# Shaping an antibody to the TRAM domain of RimO

This site poses a problem of mixed chemistry. Acidic and basic side chains lie among exposed tyrosines and small residues that leave the backbone accessible, so a binder has to cover nonpolar surface while finding partners for the polar groups it buries. The target is the TRAM domain of the ribosomal protein uS12 methylthiotransferase RimO from Rhodopseudomonas palustris, and the binder is an antibody Fv.

Target sequence: KRKVGTRQQVIIDEAGPNGAKGRSKADAPQIDGHVYLSSRRPLRVGELVTAKIDRADAYDLHGTVAG

Starting design: VH: QVQLVQSGAEVKKPGASVKVSCKAFGYLSKYASIHWVRQAPGQGLEWVGWIRPDRGLTRYAQKFQGRVTMTRDTSISTAYMELSRLRSDDTAVYYCARQEAPWQKYLDSWGQGTMVTVSS VL: DIQMTQSPSSVSASVGDRVTIACQASQYVSFLLNWYQQRPGKAPQLLIYKADFLQSGVPSRFSGSGSGTDFTLTINSLQPEDFATYYCQQLFDLPATFGGGTKLEIK

Predicted starting complex, target first:
């Protein structure tokens, strides 16, 4: 919840149509939750992106890719 | 691609419950969520709730909280919506719709709808 | 909850006309705004997602625009099959909410 409204650097672990699953660069490695990103542009596995965190649920964060 | 096929029309009396099924044919990602959306005759679309199969998470619109339960049976690729203590204003077509992945924020496949009529 | 206000509620137009439908969110929804088309007696079908991306098979006469809170669906050169009801919908947050719909009728 504390991360909602922040911008995070997110490393892309799995890329799909219109978005990706990743992990925040700032999080400890043992964090079990994922960051799900929506994007207007294709994302690549291993890419580091800046994302705005828009929402959190019980396990995961949701955001959108920013510049 | 996926096809969502819903159970048939139901006629119920006030106070009863209804359980509508939504079976997926074809590929359904382990990430996929099923949304339930209803439409009263001549009215617009109203979100009822959502179930995410891989984590057992549900979220319901506030007006349905306490009256709706969404479940799933992953072994037969089927989602269910049960609405209890029916009232005449629950008369509507109930749709299931797929969100393929958490990052795909749109509903790209819809079931054909299930008419639920609640009358004395 | 994020409320979606759609206008107009109905529009009467002729084949060949250009029609613009507006949708306003009560809160910021980024580009996570979708448009659905519903023909009489049928389930809704996805038309546009991410504000301006056309779903596969949707004719290029349909276009979307907007970001944040204000969005527009435009239909250029209306065809007979376009007379239907159109709904905007945000999925930025839950509950996913729809606009009230715009019924497009033949003049």
């Amino acid at each position: 919840k504390r991360k909602v409204g922040t911008r995070q650097q997110v490393i892309i672990d799995e890329a799909g149509p219109n978005g990706a699953k990743g992990r925040s660069k700032a999080d400890a490695p043992q964090i079990d939750g994922h960051v799900y990103l929506s994007s207007r542009r294709p994302l690549r596995v291993g890419e580091l992106v800046t994302a705005k965190i828009d929402r959190a649920d019980a396990y995961d964060l949701h955001g959108t890719v920013a510049g | 691609q996926v096809q969502l096929v819903q159970s048939g029309a139901e006629v119920k009396k006030p106070g009863a419950s209804v359980k509508v099924s939504c079976k997926a044919f074809g590929y359904l990602s382990k990430y996929a969520s099923i949304h339930w959306v209803r439409q009263a005759p001549g009215q617009g679309l109203e979100w009822v709730g959502w179930i995410r199969p891989d984590r057992g998470l549900t979220r319901y619109a506030q007006k349905f909280q306490g009256r709706v339960t969404m479940t799933r049976d992953t072994s037969i690729s089927t989602a269910y919506m049960e609405l209890s203590r029916l009232r005449s204003d629950d008369t509507a077509v109930y749709y299931c719709a797929r969100q393929e992945a958490p990052w795909q924020k749109y509903l790209d496949s819809w079931g054909q709808g299930t008419m639920v009529t609640v009358s004395s | 909850d994020i409320q979606m206000t759609q206008s107009p509620s109905s529009v009467s137009a002729s084949v060949g006309d250009r029609v613009t439908i507006a949708c306003q969110a009560s809160q910021y929804v980024s580009f996570l705004l979708n448009w659905y088309q519903q023909r009489p007696g049928k389930a809704p079908q996805l038309l546009i997602y991410k504000a301006d991306f056309l779903q596969s098979g949707v004719p290029s006469r349909f276009s979307g625009s907007g970001s944040g809170t204000d969005f527009t669906l435009t239909i250029n050169s209306l065809q007979p099959e376009d007379f239907a009801t159109y709904y905007c919908q945000q999925l930025f947050d839950l509950p996913a909410t729809f606009g009230g719909g715009t019924k497009l009728e033949i003049k």

All structures and outcomes here come from computational prediction, not from experiment. Binder residues carry H: for the heavy chain or L: for the light chain, and unprefixed residues belong to the target. Numbering runs sequentially along each chain. Each variant is compared with the parent sequence, the best design up to that point.

## Variant 1

Q: What do H:Y31R and L:F31L do together?

A: They bring a large predicted loss. In the parent sequence, H:Tyr31 hydrogen-bonds to Glu14 and Lys21, while L:Phe31 covers Ser38, Ser39, Arg40 and Thr64. The variant cannot be placed reliably on the target, so its contacts offer no explanation.

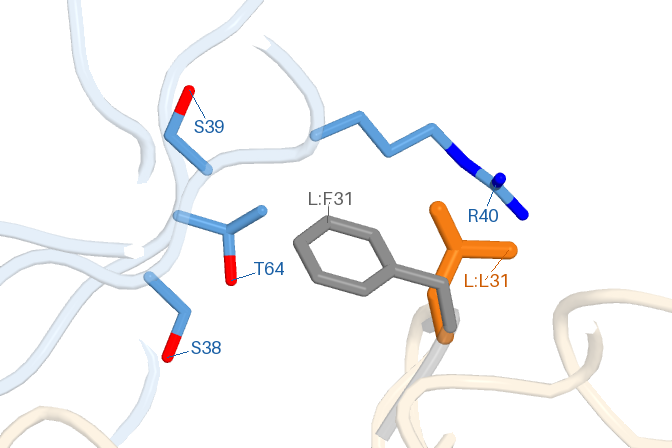
L:F31L is shown beside Ser38, Ser39, Arg40 and Thr64, with the old side chain gray, the new one orange and target residues blue. Dashes in these pictures mark polar contacts in a single prediction; the description keeps to bonds found in a majority of the models.

## Variant 2

Q: How does H:W103H with L:F92R fare?

A: It is predicted to bind worse. H:His103 keeps the tryptophan's backbone hydrogen bond to Ser38 and its packing against Gly19 and Tyr36, but loses Ala20. L:Arg92 adds a salt bridge to Asp54, yet approaches the positive Lys52. H:Tyr31 also loses its contacts. Either substitution could be responsible.

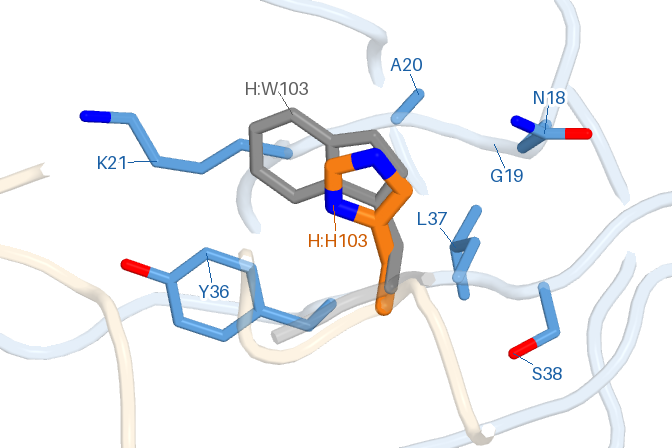
H:W103H is shown with Gly19, Ala20, Tyr36 and Ser38.

## Variant 3

Q: What follows from L:D93T alone?

A: The result is a slight predicted loss. L:Asp93 forms a salt bridge with Arg55, whereas the neutral threonine only grazes Asp54 and Arg55. Losing that charge pair is a plausible cause, although contacts also shift elsewhere.

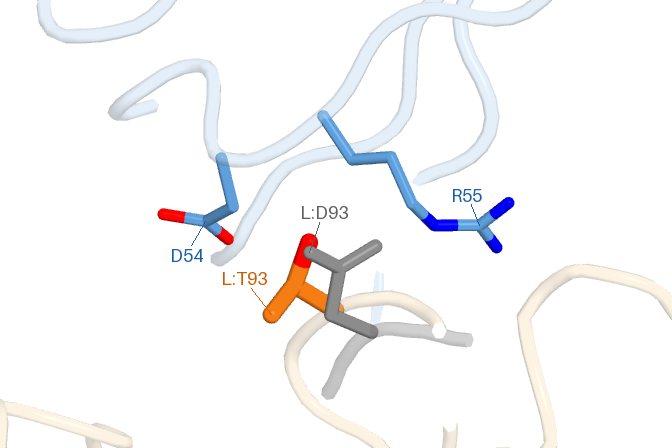
L:D93T appears beside Asp54 and Arg55.

## Variant 4

Q: What happens with H:R55K and H:L57P in CDR-H2?

A: Predicted binding is about unchanged, and the parent sequence stays. Both original residues rest against Tyr59, and H:Arg55 pairs with Asp60. Neither replacement holds a steady contact, which suggests that these interactions contribute little.

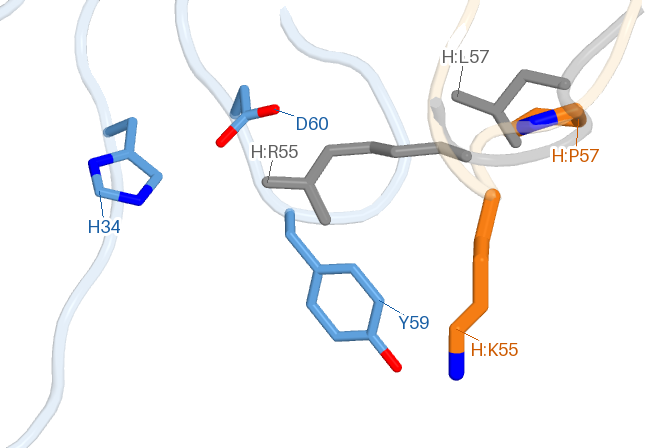
H:R55K and H:L57P are drawn with His34, Tyr59 and Asp60.

## Variant 5

Q: What is the effect of H:L57I with L:K50H?

A: This is a predicted gain, and both substitutions enter the parent sequence. H:Ile57 lies against Tyr59, as the leucine does. L:His50 trades the lysine's hydrogen bonds to Asn18 and the Ser39 backbone for a backbone hydrogen bond to Arg40, and H:Trp103 gains contact with Lys21. Removing a positive charge near Arg40 may help, but this variant does not separate the two substitutions.

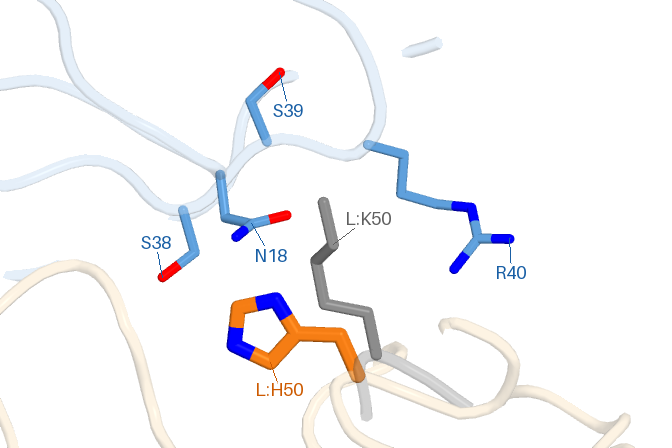
L:K50H is shown among Asn18, Ser38, Ser39 and Arg40.

## Variant 6

Q: How do L:S30N and L:F92L affect the design?

A: It is predicted to bind slightly better, and both are carried forward. L:Ser30 hardly reaches Thr64, while the longer asparagine packs against it and forms a hydrogen bond. Leucine and phenylalanine at L:92 both contact Asp54. The added bond may contribute, though neither substitution is isolated here.

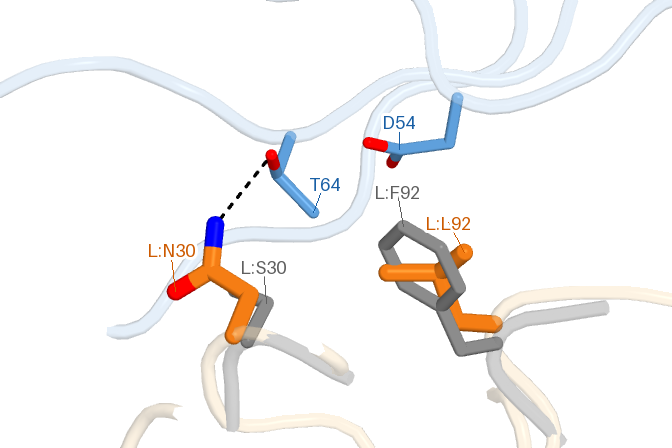
L:F92L and L:S30N appear with Asp54 and Thr64.

## Variant 7

Q: What comes of pairing L:D93T with L:L94P?

A: The pair gives a predicted loss. L:Asp93 packs against Arg55, which the threonine only brushes, while L:Pro94 keeps the leucine's contact with that arginine. Removing a negative charge or constraining CDR-L3 with proline could each be costly.

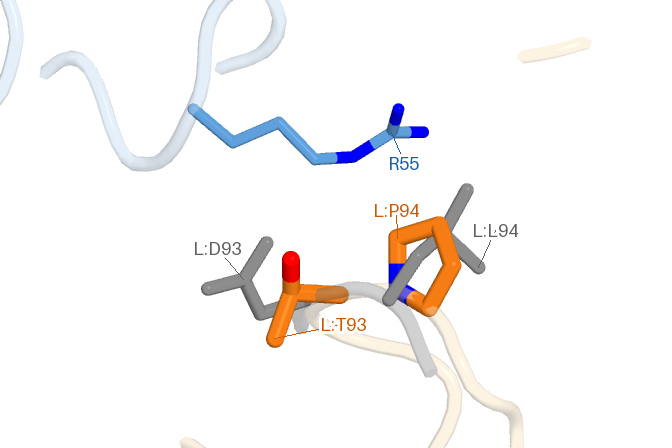
L:L94P and L:D93T are drawn beside Arg55.

## Variant 8

Q: How does the design respond to H:P102F and L:L92K?

A: It is predicted to bind worse. H:Phe102 keeps the proline's contact with Tyr36 and adds His62. L:Lys92 lies against Asp54 like the leucine, without forming a salt bridge, and L:Asn30 loses its packing against Thr64. These mixed changes do not clearly explain the result.

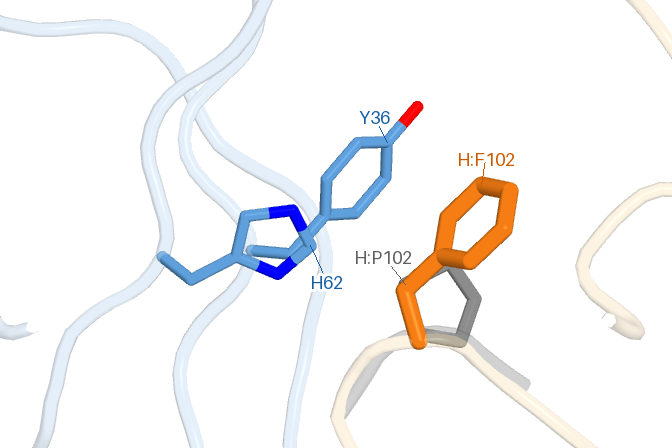
H:P102F is shown with Tyr36 and His62.

## Variant 9

Q: What does H:Y31E do on its own?

A: It yields a predicted gain and joins the parent sequence. The tyrosine hydrogen-bonds to Glu14 and Lys21. The glutamate instead forms a salt bridge with Lys21, hydrogen-bonds to Tyr36 and packs against both. These interactions appear to outweigh repulsion from the nearby Glu14.

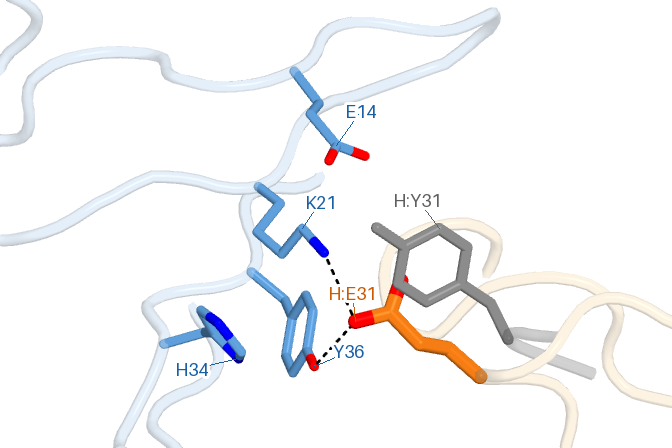
H:Y31E appears among Glu14, Lys21, His34 and Tyr36.

## Variant 10

Q: What results from H:E31D with L:L92F?

A: This variant is predicted to bind far worse. The shorter aspartate keeps the Lys21 salt bridge and stays near Glu14, but loses the glutamate's packing and its hydrogen bond to Tyr36. Reach may therefore matter as well as charge. L:Phe92 still contacts Asp54 but may share the blame.

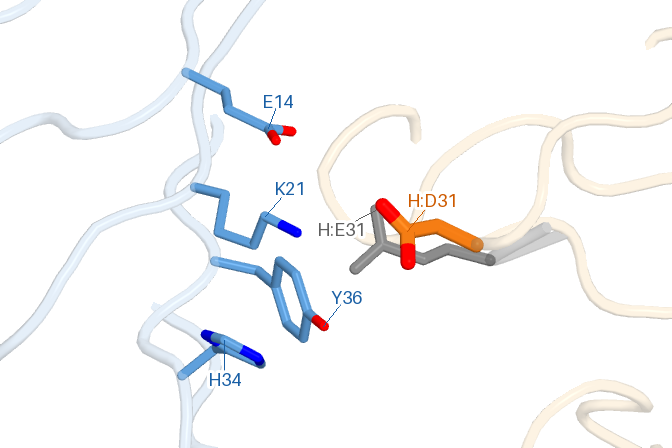
H:E31D is drawn with Glu14, Lys21, His34 and Tyr36.

## Variant 11

Q: How do H:W103L and L:F31D fare together?

A: The predicted loss is large. In the parent sequence, H:Trp103 spreads over Gly19, Ala20, Tyr36 and Leu37 and hydrogen-bonds to the Pro17 backbone, while L:Phe31 covers Ser38 to Arg40 and Thr64. Without the two rings, no dependable binding arrangement emerges, and their separate roles cannot be judged.

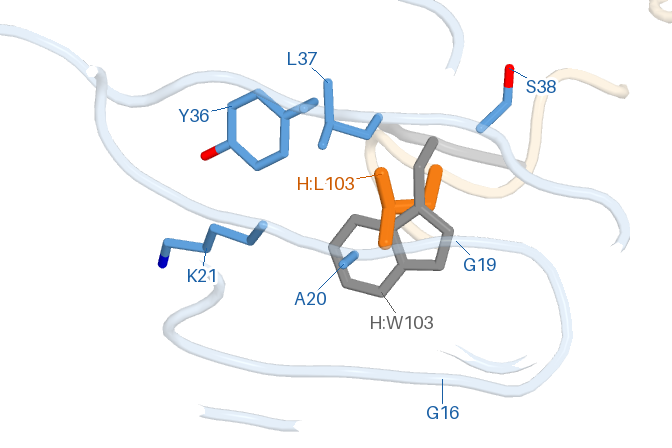
H:W103L is shown with Gly19, Ala20, Tyr36, Leu37 and Ser38.

## Variant 12

Q: What happens when H:I57L restores the starting leucine?

A: The prediction hardly moves, so isoleucine stays. Both isomers lie against Asp57 and Tyr59. Their equivalence here suggests that L:K50H matters more in variant 5, although the surrounding sequence differs.

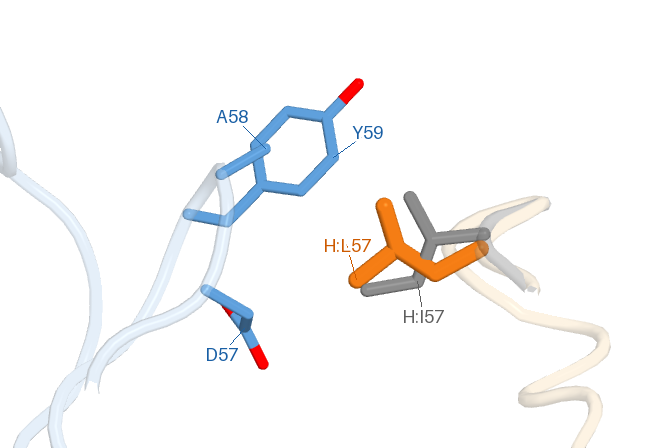
H:I57L appears beside Asp57, Ala58 and Tyr59.

## Variant 13

Q: What is the effect of H:R52W with L:D52W?

A: The design is predicted to bind far worse. H:Arg52 pairs with Asp60 and hydrogen-bonds to Tyr36, and L:Asp52 pairs with Arg40. The variant sits differently on the target, with H:Trp52 against Tyr59 and L:Trp52 against Gly16 to Gly19. Replacing both charges with bulky rings probably undermines the original arrangement.

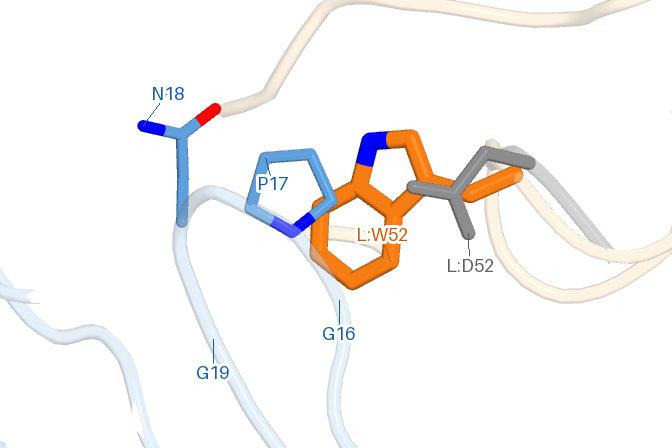
L:D52W is shown with Gly16, Pro17, Asn18 and Gly19, with the old binder superimposed on the new pose.

## Variant 14

Q: What does L:F31T change?

A: There is no clear predicted gain or loss, and phenylalanine is retained. Threonine gives up the ring's contacts with Ser38, Ser39 and Thr64, but still packs against Arg40 and adds a hydrogen bond to it. That bond may offset the smaller footprint.

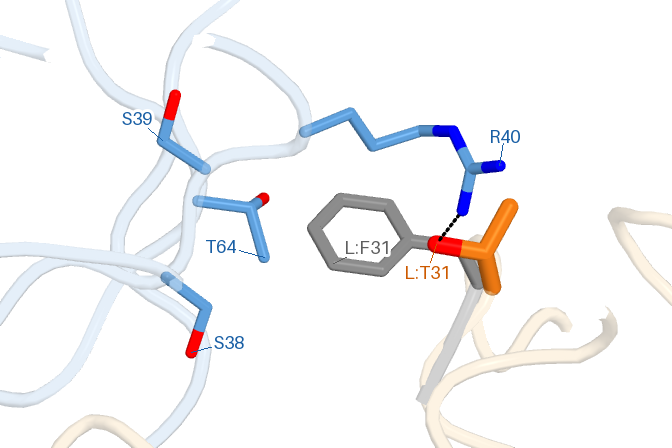
L:F31T is drawn with Ser38, Ser39, Arg40 and Thr64.

## Variant 15

Q: How does L:L92F fare alone?

A: It produces a predicted loss. Both side chains contact Asp54, so the local contacts do not explain the difference. Several heavy-chain contacts disappear, including the packing of H:Glu31 against Tyr36, so the larger ring may shift the binder. This substitution could also account for part of the loss in variant 10.

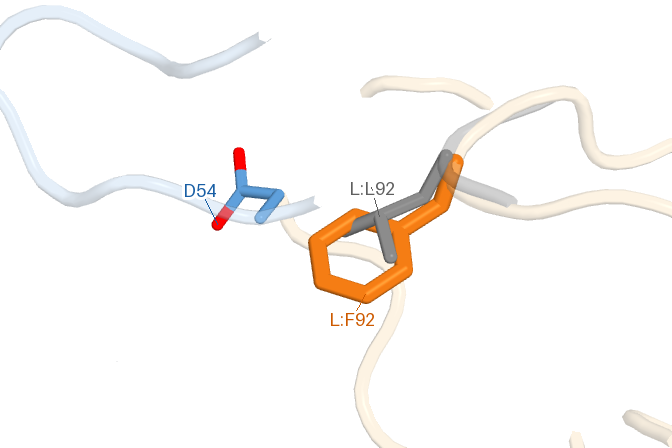
L:L92F is shown next to Asp54.

## Variant 16

Q: What follows from H:R55H?

A: Predicted binding stays level, and the parent sequence is kept. The arginine engages His34, Tyr59 and Asp60, whereas histidine only skims Asp60. A new salt bridge between H:Arg59 and Asp57 may compensate, but variant 4 also suggests that H:Arg55 is replaceable.

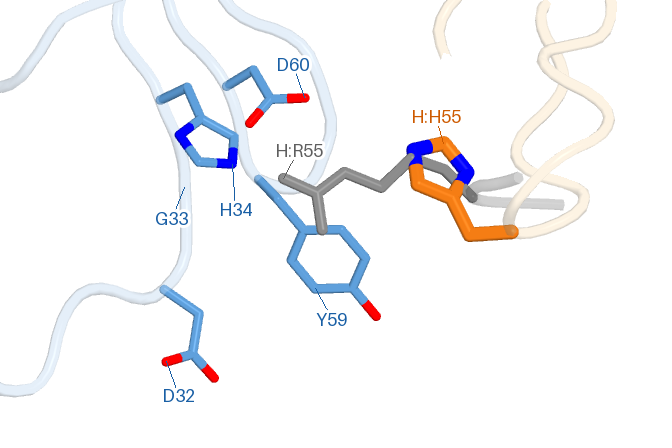
H:R55H appears with His34, Tyr59 and Asp60.

## Variant 17

Q: How does the design respond to H:R52I?

A: It is predicted to bind worse. The arginine packs against Tyr36, hydrogen-bonds to it and forms a salt bridge with Asp60. Isoleucine makes no lasting contact, probably because it lacks both the reach and the charged tip.

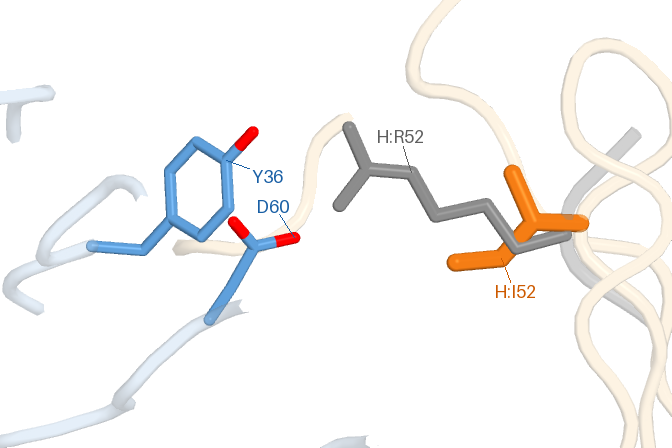
H:R52I is drawn beside Tyr36 and Asp60.

## Variant 18

Q: What does L:D93Q do?

A: It makes little predicted difference and is not adopted. In this parent sequence L:Asp93 only grazes Arg55, and glutamine is similarly peripheral to Asp54 and Arg55. Unlike in variant 3, there is no salt bridge to lose, which may explain the tolerance.

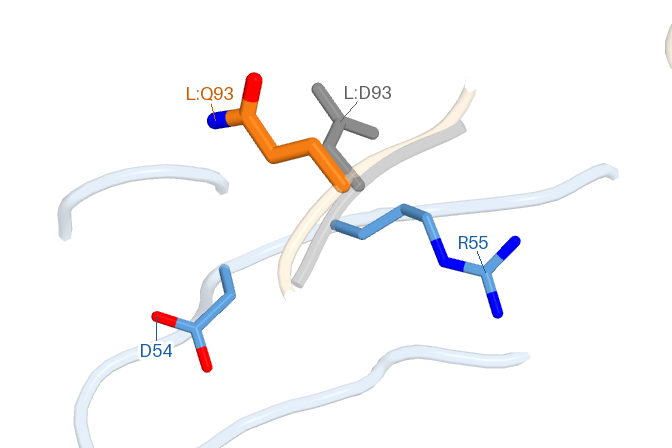
L:D93Q is shown with Asp54 and Arg55.

## Variant 19

Q: What comes of H:I57H with H:W103V?

A: Together they cause a large predicted loss. H:His57 contacts Ala58 instead of Asp57 and Tyr59. H:Val103 keeps the backbone hydrogen bond to Ser38 and much of the packing, and adds Asn18, but loses Ala20 and the bond to Pro17. Removing the broad indole ring is a plausible cause, though the histidine may contribute.

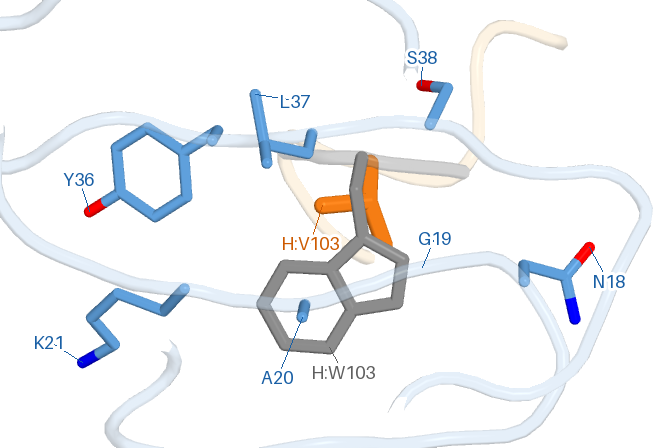
H:W103V appears among Asn18, Gly19, Ala20, Tyr36, Leu37 and Ser38.

## What this target wants from a binder

The best design is variant 9, which carries H:Y31E, H:L57I, L:S30N, L:K50H and L:F92L. It is predicted to bind far better than the start, and its interface is modelled with confidence.

Final design: VH: QVQLVQSGAEVKKPGASVKVSCKAFGYLSKEASIHWVRQAPGQGLEWVGWIRPDRGITRYAQKFQGRVTMTRDTSISTAYMELSRLRSDDTAVYYCARQEAPWQKYLDSWGQGTMVTVSS VL: DIQMTQSPSSVSASVGDRVTIACQASQYVNFLLNWYQQRPGKAPQLLIYHADFLQSGVPSRFSGSGSGTDFTLTINSLQPEDFATYYCQQLLDLPATFGGGTKLEIK

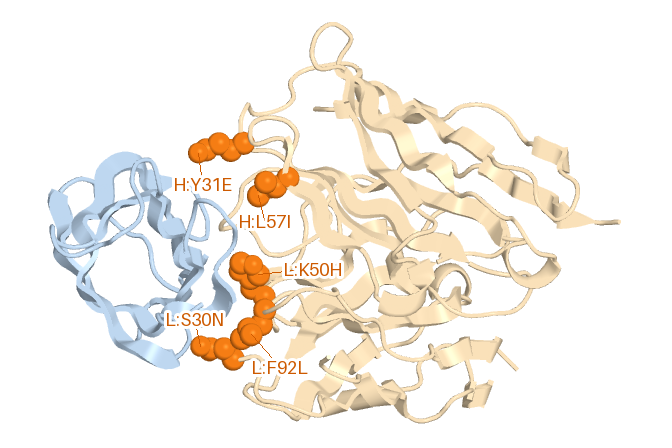
The whole final complex is shown with the target pale blue, the binder pale orange and side chains that differ from the start as orange spheres.

The predictions favor long, charged side chains that pair with a target charge and also engage Tyr36: glutamate at H:31 facing Lys21, and arginine at H:52 facing Asp60. Single substitutions support both, as well as leucine over phenylalanine at L:92 beside Asp54.

They also appear to favor tryptophan at H:103, spread across Gly19, Ala20, Tyr36 and Leu37. Every variant that replaces it with something smaller is predicted to bind worse, though each carries a second substitution. Support is similarly indirect for L:His50 and L:Asp52 at Arg40, and for L:Asn30 at Thr64.

Other positions allow more freedom. H:55 tolerates losing its arginine, H:57 accepts leucine or isoleucine, L:31 accepts phenylalanine or threonine, and L:93 accepts glutamine in the final design. A residue with many contacts is therefore not always essential.

The predictions argue against shortening H:Glu31, shrinking H:Trp103, replacing the charges at H:52 and L:52 with hydrophobic groups, and placing phenylalanine or a basic residue at L:92. Of these cautions, those against H:R52I and L:L92F are the firmest, because the others rest on paired substitutions.